# Substitutions in a minibinder against an SCP-2 family protein

The target is an SCP-2 sterol transfer family protein from Actinocorallia.

Target sequence: MDDAPAESPFSQRVISLTRSWPHLRVERADCGVGVALTVDGGQVAHLHDDDAELLVGRASVDRIRPALECAGRIIPDGPAIRVRLEGESDVKLLLTLLSVAIKARRTEEGNGPWCRVARHRLAVP

Starting binder: DEEEEDDDDEILDIMIEKLAKLLKFLAKPRKKKKSKRTSKTYRRYMEILMSKLQDLFTKLILRN

In silico complex, binder last:
Amino acid sequence: MDDAPAESPFSQRVISLTRSWPHLRVERADCGVGVALTVDGGQVAHLHDDDAELLVGRASVDRIRPALECAGRIIPDGPAIRVRLEGESDVKLLLTLLSVAIKARRTEEGNGPWCRVARHRLAVP
Amino acid sequence: DEEEEDDDDEILDIMIEKLAKLLKFLAKPRKKKKSKRTSKTYRRYMEILMSKLQDLFTKLILRN
């Protein structure tokens, strides 16, 4: 029995729209849950049902944090940001943020677990 | 004498600036919830703005 029933329509749309992006691959998330978008062997996005997390780097998060908190749609969390995918505008916002994450990949962070699922696994006794 | 990531850092800086502007714009309409016609026009404008920004960012990341 497949585990495909957990797919959000908007997460599926993100996957579909990004399949044409050069250098971007769709893989299973290395945290074990959901789908990842990968650039040059590094996962920069995890899609957990209708919740998306993007690895943009702590420096970039700090630079955009005031605007993120002002909008209330995007939650910063360490080197990552989270976006809830509830509509087409959220999908477009996520794609814009994904472009930032891809460009920001050249920073030096990202050595440890960064998504909520992976970090929770490290905390499990 | 330094073939470093100047351009990438500058591009990232521009992207963050544009993103911050978009996010502040998204925050503004919390108080306007009355007009149905204004909501439709606002939604269409938001879609156009998001598409233009997405197109710009895609071009910036597709540079080799």
């Amino acid at each position: 029995m497949d585990d495909a029933p957990a797919e959000s329509p908007f997460s599926q749309r993100v996957i579909s729209l990004t399949r044409s992006w050069p250098h971007l691959r769709v893989e299973r998330a290395d945290c074990g849950v959901g789908v990842a978008l990968t650039v040059d062997g590094g996962q920069v996005a995890h899609l957990h049902d209708d919740d998306a997390e993007l690895l943009v780097g702590r420096a970039s998060v700090d630079r955009i944090r005031p605007a993120l908190e002002c909008a209330g749609r995007i939650i910063p969390d360490g080197p990552a940001i989270r976006v809830r995918l509830e509509g087409e505008s959220d999908v477009k916002l996520l794609l814009t943020l994904l472009s930032v994450a891809i460009k920001a990949r050249r920073t030096e962070e990202g050595n440890g677990p960064w998504c909520r699922v992976a970090r929770h696994r490290l905390a499990v006794p | 004498d330094e073939e470093e990531e100047d351009d990438d850092d500058e591009i990232l800086d521009i992207m963050i600036e544009k993103l911050a502007k978009l996010l502040k714009f998204l925050a503004k309409p919390r108080k306007k919830k009355k007009s149905k016609r204004t909501s439709k026009t606002y939604r269409r404008y938001m879609e156009i703005l998001m598409s233009k920004l997405q197109d710009l960012f895609t071009k910036l990341i597709l540079r080799n």

Every structure and outcome here comes from computation, with no laboratory measurement behind it.

## Variant 1: E5->Y, D8->M and E47->L

Does the variant with E5->Y, D8->M and E47->L hold the target more tightly than the starting binder?

Result: Seemingly not; its predicted grip loosens.

D8, in the binder's first helix, forms salt bridges with target K103 and R106, which methionine cannot do. Binder E5, in a loop, and E47, in the second helix, have no stable partners. Losing D8's charge is a plausible cause, but the variant cannot be placed reliably on the target. The starting binder remains the current lead.

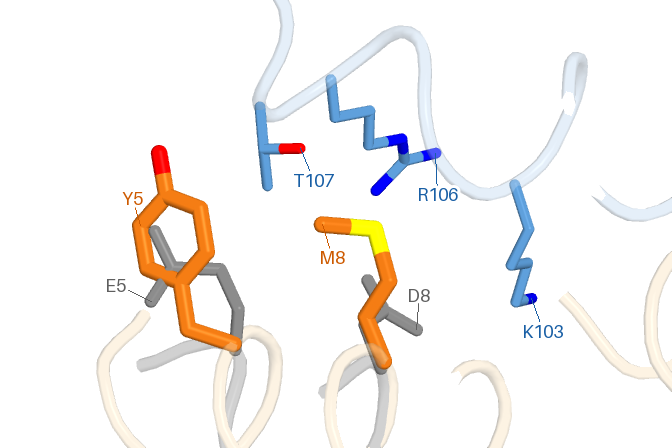
D8->M and E5->Y with target K103, R106 and T107; old side chains are gray, new ones orange and target residues blue. Here and below, any dashes link polar atoms that lie close in one sampled model; the discussion ignores those that don't recur across predictions.

## Variant 2: S51->E and F57->E

What verdict would you give S51->E with F57->E?

Result: Unfavourable; predicted binding goes down.

In the binder's second helix, S51 hydrogen-bonds to target K92, and F57 rests against target T96, S99 and V100. A carboxylate probably suits that uncharged patch poorly, since burying a charge is costly. No dependable pose emerges, however, and either substitution could contribute.

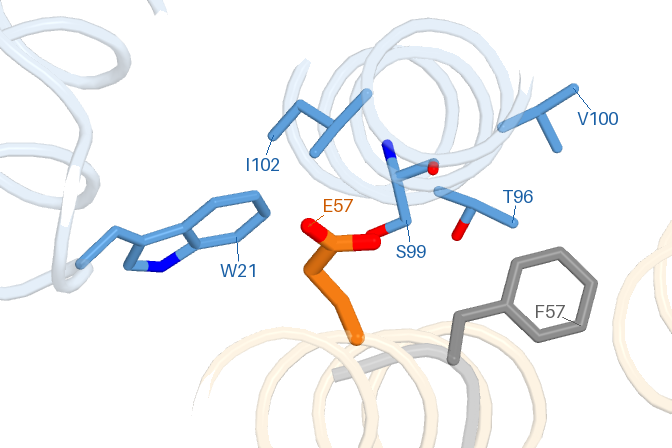
F57->E, laid onto the earlier design's pose, with target W21, T96, S99, V100 and I102.

## Variant 3: D8->Q and S51->W

Is the variant with D8->Q and S51->W an improvement over the current lead?

Result: No, it is predicted to be on par.

Binder Q8 gives up the salt bridges but hydrogen-bonds to target K103. Binder W51 lies against target K92, where serine made a hydrogen bond. Each position keeps a partner, which may explain the even outcome. Neither substitution is kept.

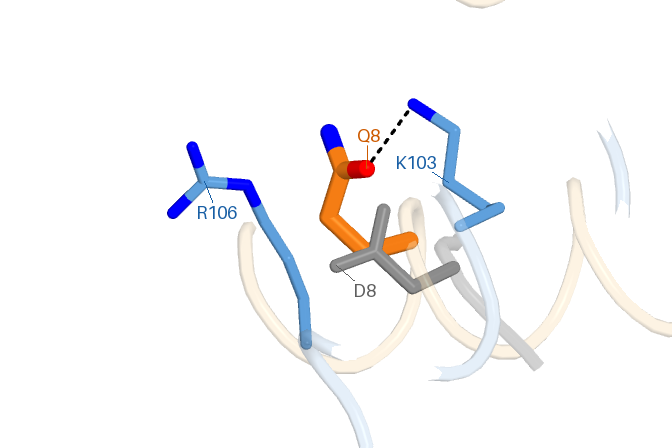
D8->Q with target K103 and R106.

## Variant 4: L23->F, F57->P and L60->I

Do L23->F, F57->P and L60->I together impair binding?

Result: Yes, modelled binding is impaired.

L23, in the binder's first helix, nestles among target A67, L68, A71 and I74, where a ring could be too bulky. Proline removes binder F57's aromatic surface and tends to disrupt helices, while binder L60 only grazes target K103. The variant's placement is uncertain, so these explanations remain guesses.

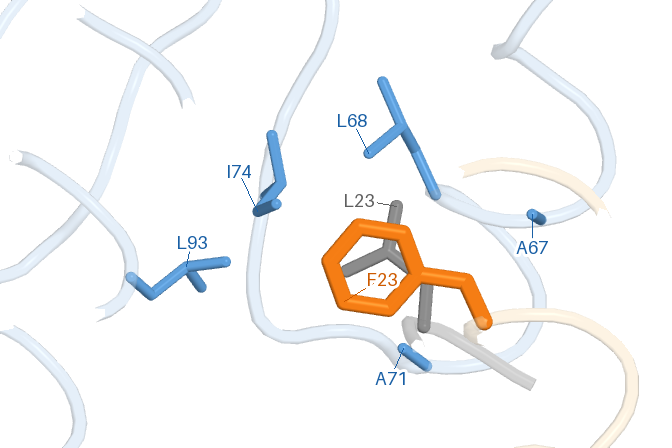
L23->F with target A67, L68, A71, I74 and L93.

## Variant 5: L60->Q

True or false: the L60->Q variant binds less tightly than the current lead.

Result: False; computed binding is roughly equal.

Binder L60, late in the second helix, hardly reaches target K103, so there may be little to lose. The variant has no reliable pose to show what glutamine does, and leucine stays.

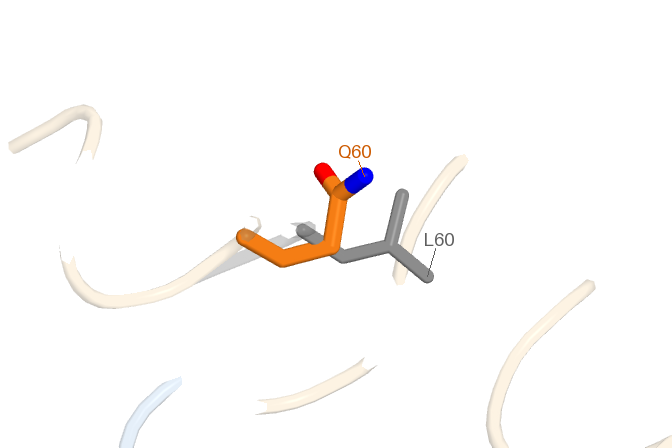
L60->Q, with no target residue near enough to draw.

## Variant 6: T58->K and L62->Y

Does the variant with T58->K and L62->Y hold on more tightly?

Result: Seemingly yes; its predicted grip tightens.

Both positions lie toward the end of the binder's second helix. T58 only brushes target W21 and S99, whereas K58 settles against W21. Binder L62 touches target P22; Y62 covers both W21 and P22 and hydrogen-bonds to the P22 backbone. Lysine's long carbon chain and tyrosine's ring plausibly suit these ring-shaped partners, though their contributions are not separated here. This variant becomes the current lead.

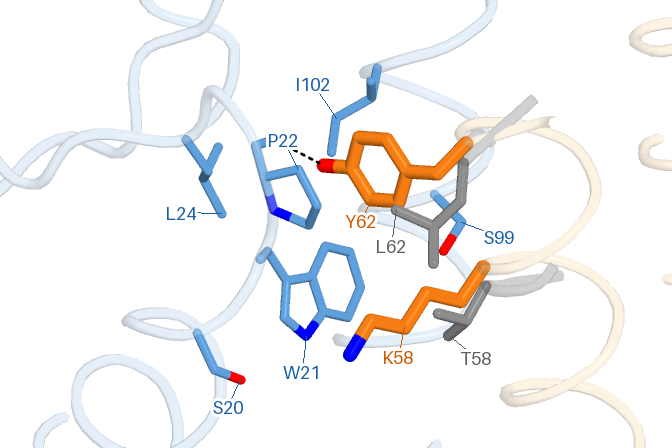
L62->Y and T58->K with target S20, W21, P22, L24, S99 and I102.

## Variant 7: D13->L, L23->F and I61->L

What is your verdict on D13->L, L23->F and I61->L?

Result: Unfavourable; predicted binding falls steeply.

Leucine cannot keep the salt bridge from binder D13, in the first helix, to target R63. Phenylalanine again adds bulk where binder L23 meets target A67, L68 and I74. In the second helix, I61->L reshapes a side chain touching target S99, I102 and K103. With no trustworthy pose, the blame cannot be divided.

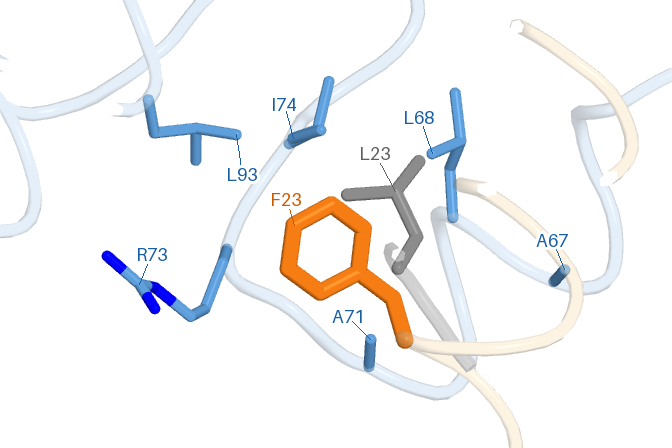
L23->F with target A67, L68, A71, R73, I74 and L93.

## Variant 8: L12->M

Does L12->M improve on the current lead?

Result: No, the two are computed to be level.

Binder L12, in the first helix, sits against target K103 and A104, and methionine does likewise. A flexible nonpolar chain of similar size apparently does the same job. Leucine is retained.

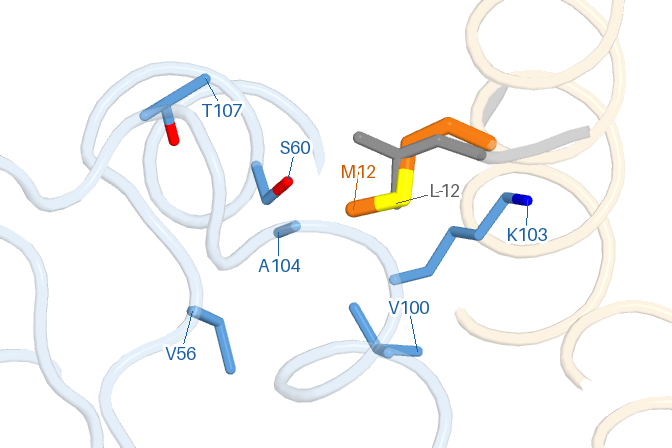
L12->M with target V56, S60, V100, K103, A104 and T107.

## Variant 9: A27->I

Does A27->I impair binding?

Result: No; predicted binding is left intact.

A27, in the binder's first helix, contacts target C70 and A71. The larger isoleucine keeps A71 but exchanges C70 for target I74. This looks like an even trade of nonpolar contacts, and it is not carried forward.

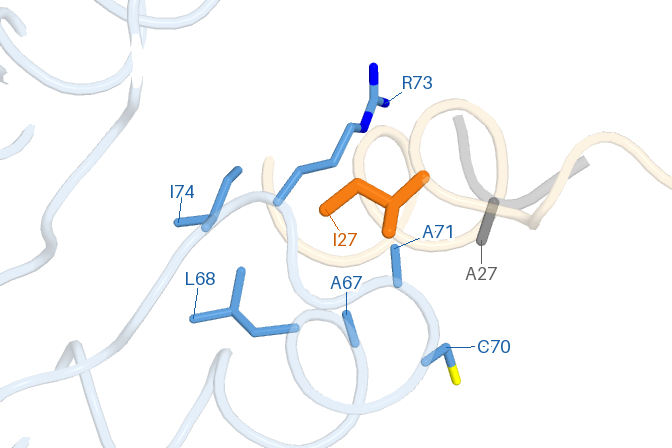
A27->I with target A67, L68, C70, A71, R73 and I74.

## Variant 10: I61->A

True or false: the I61->A variant binds less tightly than the current lead.

Result: False; it is predicted to bind far more tightly.

Binder I61 presses against target S99, I102 and K103. Alanine still touches S99 and I102, and its backbone now hydrogen-bonds to K103. New hydrogen bonds also run from the backbones of binder K58 and L60 to target S99 and K103 respectively, and binder D8 gains contact with target R106.

The smaller side chain probably lets the helix end draw closer. That seems to outweigh the contacts lost between binder I16 and target I64, and between binder F57 and target S99. This variant is the new current lead.

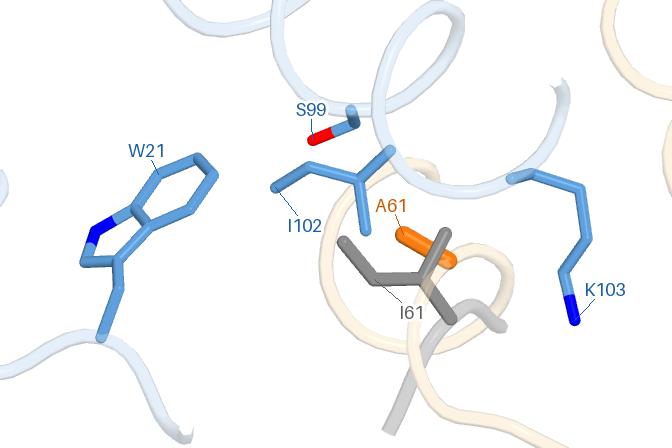
I61->A with target W21, S99, I102 and K103.

## Variant 11: I11->K, D13->E and Y62->F

Does the variant with I11->K, D13->E and Y62->F grip more tightly?

Result: Seemingly not; its modelled grip loosens greatly.

I11, in the binder's first helix, leans on target K103, so lysine could bring repulsion. D13->E lengthens the acid paired with target R63, and Y62->F removes the hydroxyl that can bond to target P22's backbone. Any of these could matter, and no convincing pose distinguishes them.

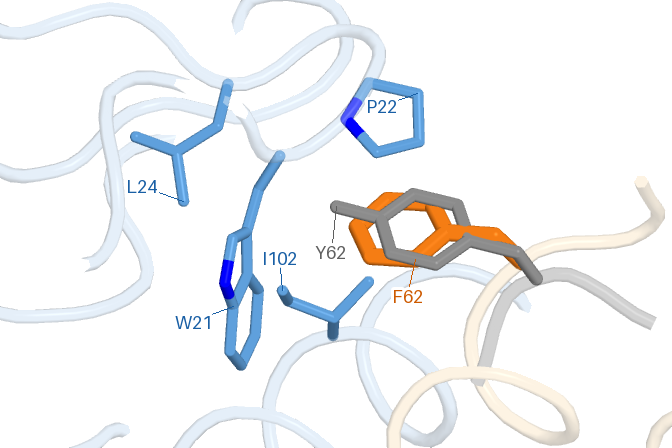
Y62->F with target W21, P22, L24 and I102.

## Variant 12: D8->Y

What verdict does D8->Y deserve?

Result: Unfavourable; computed binding drops sharply.

Binder D8 touches target K103 and R106 and forms a salt bridge with K103. Tyrosine merely rests on K103. The binder shifts, gaining contacts with target R63, I64 and L68, while its own I11 and L12 leave K103. Given the earlier tolerance of glutamine, this position seems to prefer an acid or amide to a bulky ring.

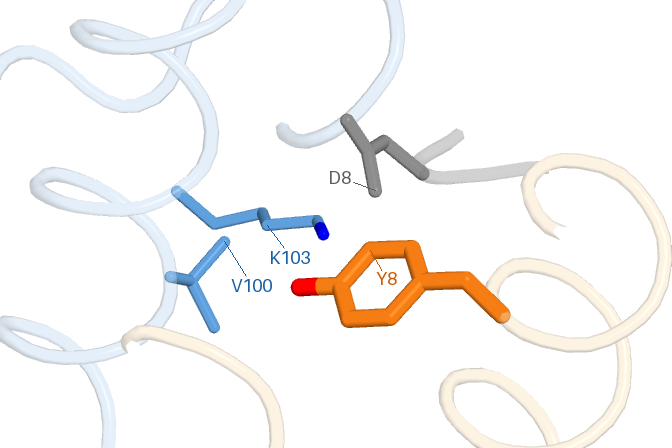
D8->Y with target V100 and K103, the old binder laid onto the new pose.

## Variant 13: L12->M and F57->Y

Is L12->M with F57->Y an improvement over the current lead?

Result: No, it is predicted to be a large step backward.

Binder M12 adds target V100 to its partners and binder Y57 adds target S99. Yet binder D8 loses target R106, and binder A61 loses its backbone bond to target K103. Since L12->M alone is neutral, suspicion falls on the added hydroxyl, which may hinder close approach. That neutral result comes from an earlier lead, so doubt remains.

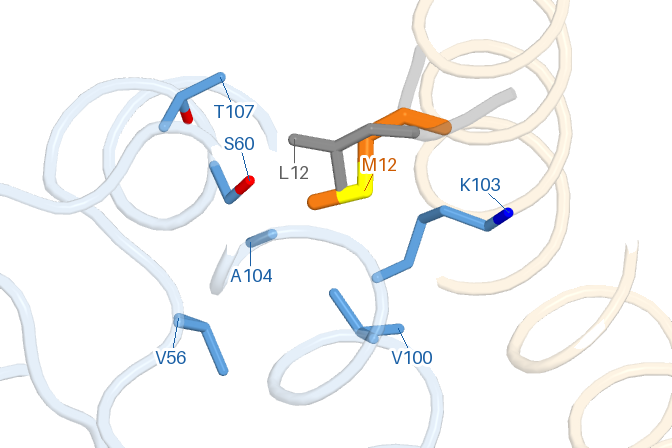
L12->M with target V56, S60, V100, K103, A104 and T107.

## Variant 14: Y62->L

Does Y62->L impair binding?

Result: Yes, predicted binding is severely impaired.

Leucine still reaches target W21, P22 and I102, but it cannot make tyrosine's hydrogen bond to the P22 backbone. The neighbouring bond from binder A61 to target K103 also disappears. This reversal isolates the value of binder Y62, whose ring and hydroxyl probably hold the helix end in position.

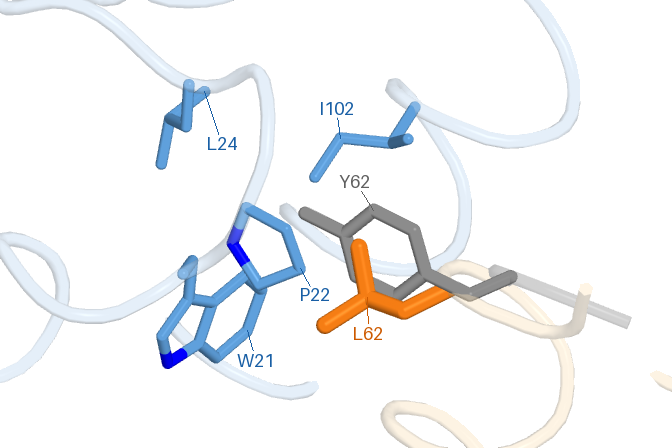
Y62->L with target W21, P22, L24 and I102.

## Variant 15: D9->E, E17->M and L19->M

True or false: with D9->E, E17->M and L19->M, the binder holds less tightly than the current lead.

Result: True, it is expected to bind much less tightly.

All three lie in the binder's first helix. Position 9 leaves target T107 for a salt bridge with target R63, and position 17 loses its faint touch on R63. Position 19 trades the hydrophobic target residues I64 and L97 for T96. The pose moves, separating binder I11 and L12 from target K103. That displacement may explain the loss, though no single substitution can be blamed.

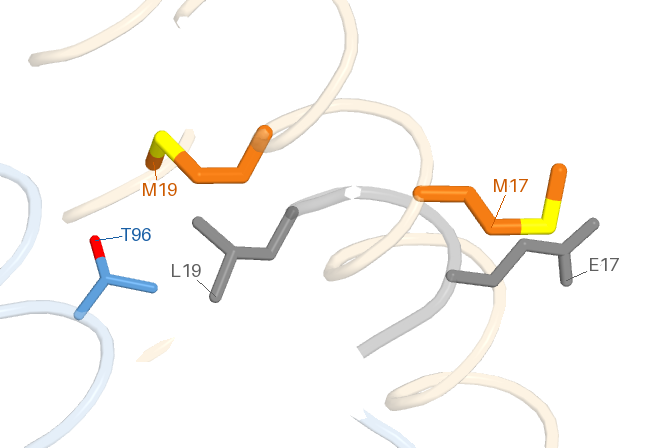
L19->M and E17->M with target T96, the old binder laid onto the new pose.

## Variant 16: L12->F

Does the L12->F variant hold the target more tightly?

Result: Seemingly not; its predicted hold is far weaker.

Binder L12 contacts target K103 and A104, while F12 contacts V100 and K103. The binder repositions, and its D8 loses both target K103 and R106, salt bridge included. Methionine alone is tolerated here, so the rigid, wider ring is the likely problem.

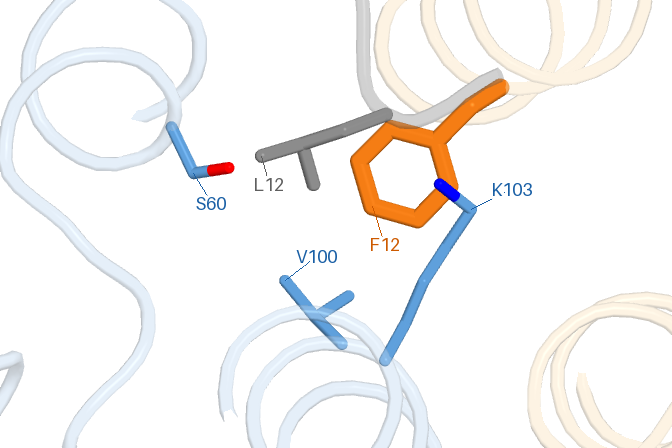
L12->F with target S60, V100 and K103, the old binder laid onto the new pose.

## Variant 17: K24->R, L53->T and Q54->A

How would you judge K24->R, L53->T and Q54->A?

Result: Favourable; predicted binding goes up.

In the binder's first helix, R24 rests on target A67 just as lysine does. In the second, T53 skims target T96, where L53 has no lasting contact, and A54 meets target K92, where Q54 meets L95. Smaller side chains may help this helix settle, but the contacts do not clearly explain the gain. All three substitutions enter the current lead.

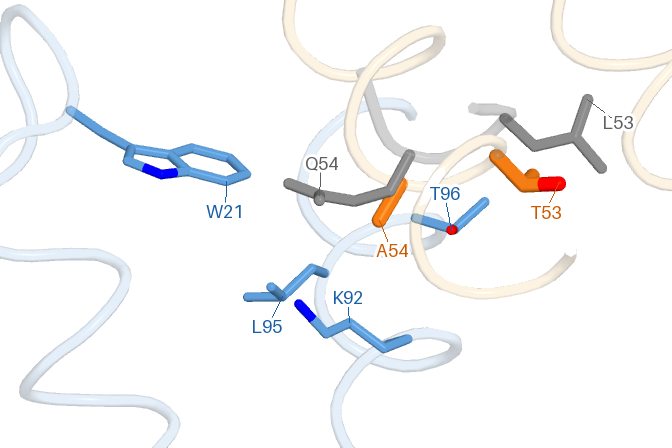
Q54->A and L53->T with target W21, K92, L95 and T96.

## Variant 18: F57->Q and K58->W

Is the variant with F57->Q and K58->W better than the current lead?

Result: No, it is computed to be a major setback.

Binder F57 covers target T96 and V100, but glutamine reaches only T96. Binder W58 keeps lysine's contacts with target W21 and S99 and adds P22, while binder A54 loses target K92. Reduced hydrophobic cover over V100 is a reasonable suspect, although tryptophan may also contribute.

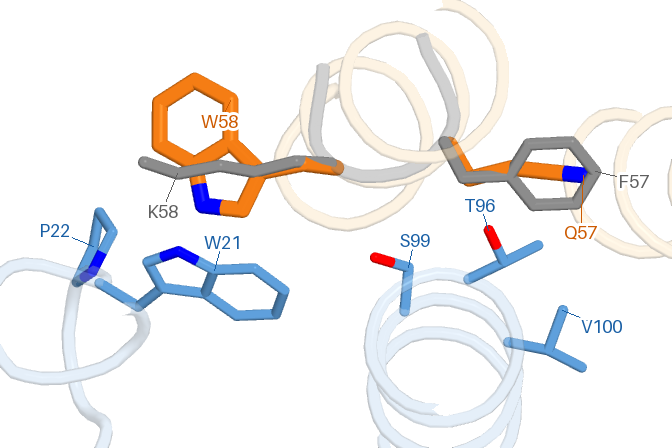
F57->Q and K58->W with target W21, P22, T96, S99 and V100.

## Variant 19: E5->K

Does E5->K impair binding?

Result: No; modelled binding stays about the same.

Neither glutamate nor lysine at this binder loop position makes a persistent target contact, which probably explains why reversing the charge matters so little. The substitution is not kept.

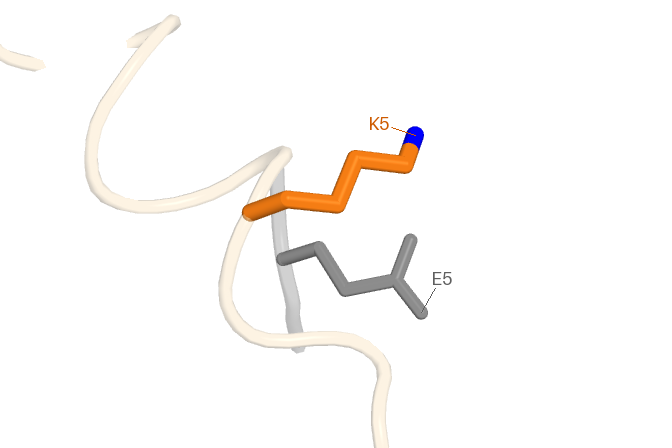
E5->K, with no target residue near enough to draw.

## What this target wants from a binder

The best design is variant 17, predicted to bind far better than the start. It carries K24->R, L53->T, Q54->A, T58->K, I61->A and L62->Y.

Final binder: DEEEEDDDDEILDIMIEKLAKLLRFLAKPRKKKKSKRTSKTYRRYMEILMSKTADLFKKLAYRN

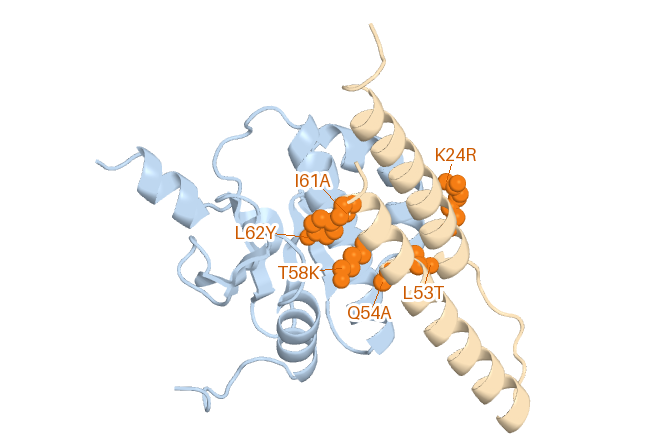
The final complex, with the target pale blue, the binder pale orange and side chains that differ from the start as orange spheres.

The predictions favour a close fit at the end of the binder's second helix. The clearest preferences are for a small alanine at 61, whose backbone bonds to target K103, and tyrosine at 62, which covers target W21, P22 and I102 and bonds to the P22 backbone. Binder K58, R24, T53 and A54 belong to favourable combinations, but none is tested alone.

Along the first helix, the predictions favour aspartate at 8 beside target K103 and a nonaromatic hydrophobic residue at 12. Binder I11, M15, I16, L19, L23 and A27 form the rest of a nonpolar stripe, with D13 pairing with target R63. On the second helix, binder M50 meets target K92 and L93, and F57 covers target T96 and V100. Every variant replacing binder L23 or F57 fares worse, though always alongside other substitutions.

The predictions argue against aromatic rings at binder positions 8 and 12, a return to isoleucine at 61 or leucine at 62, and, less certainly, added polarity at 57. Extra contacts do not ensure a gain: several variants acquire new ones while loosening their ties to target K103, and are predicted to bind much more weakly.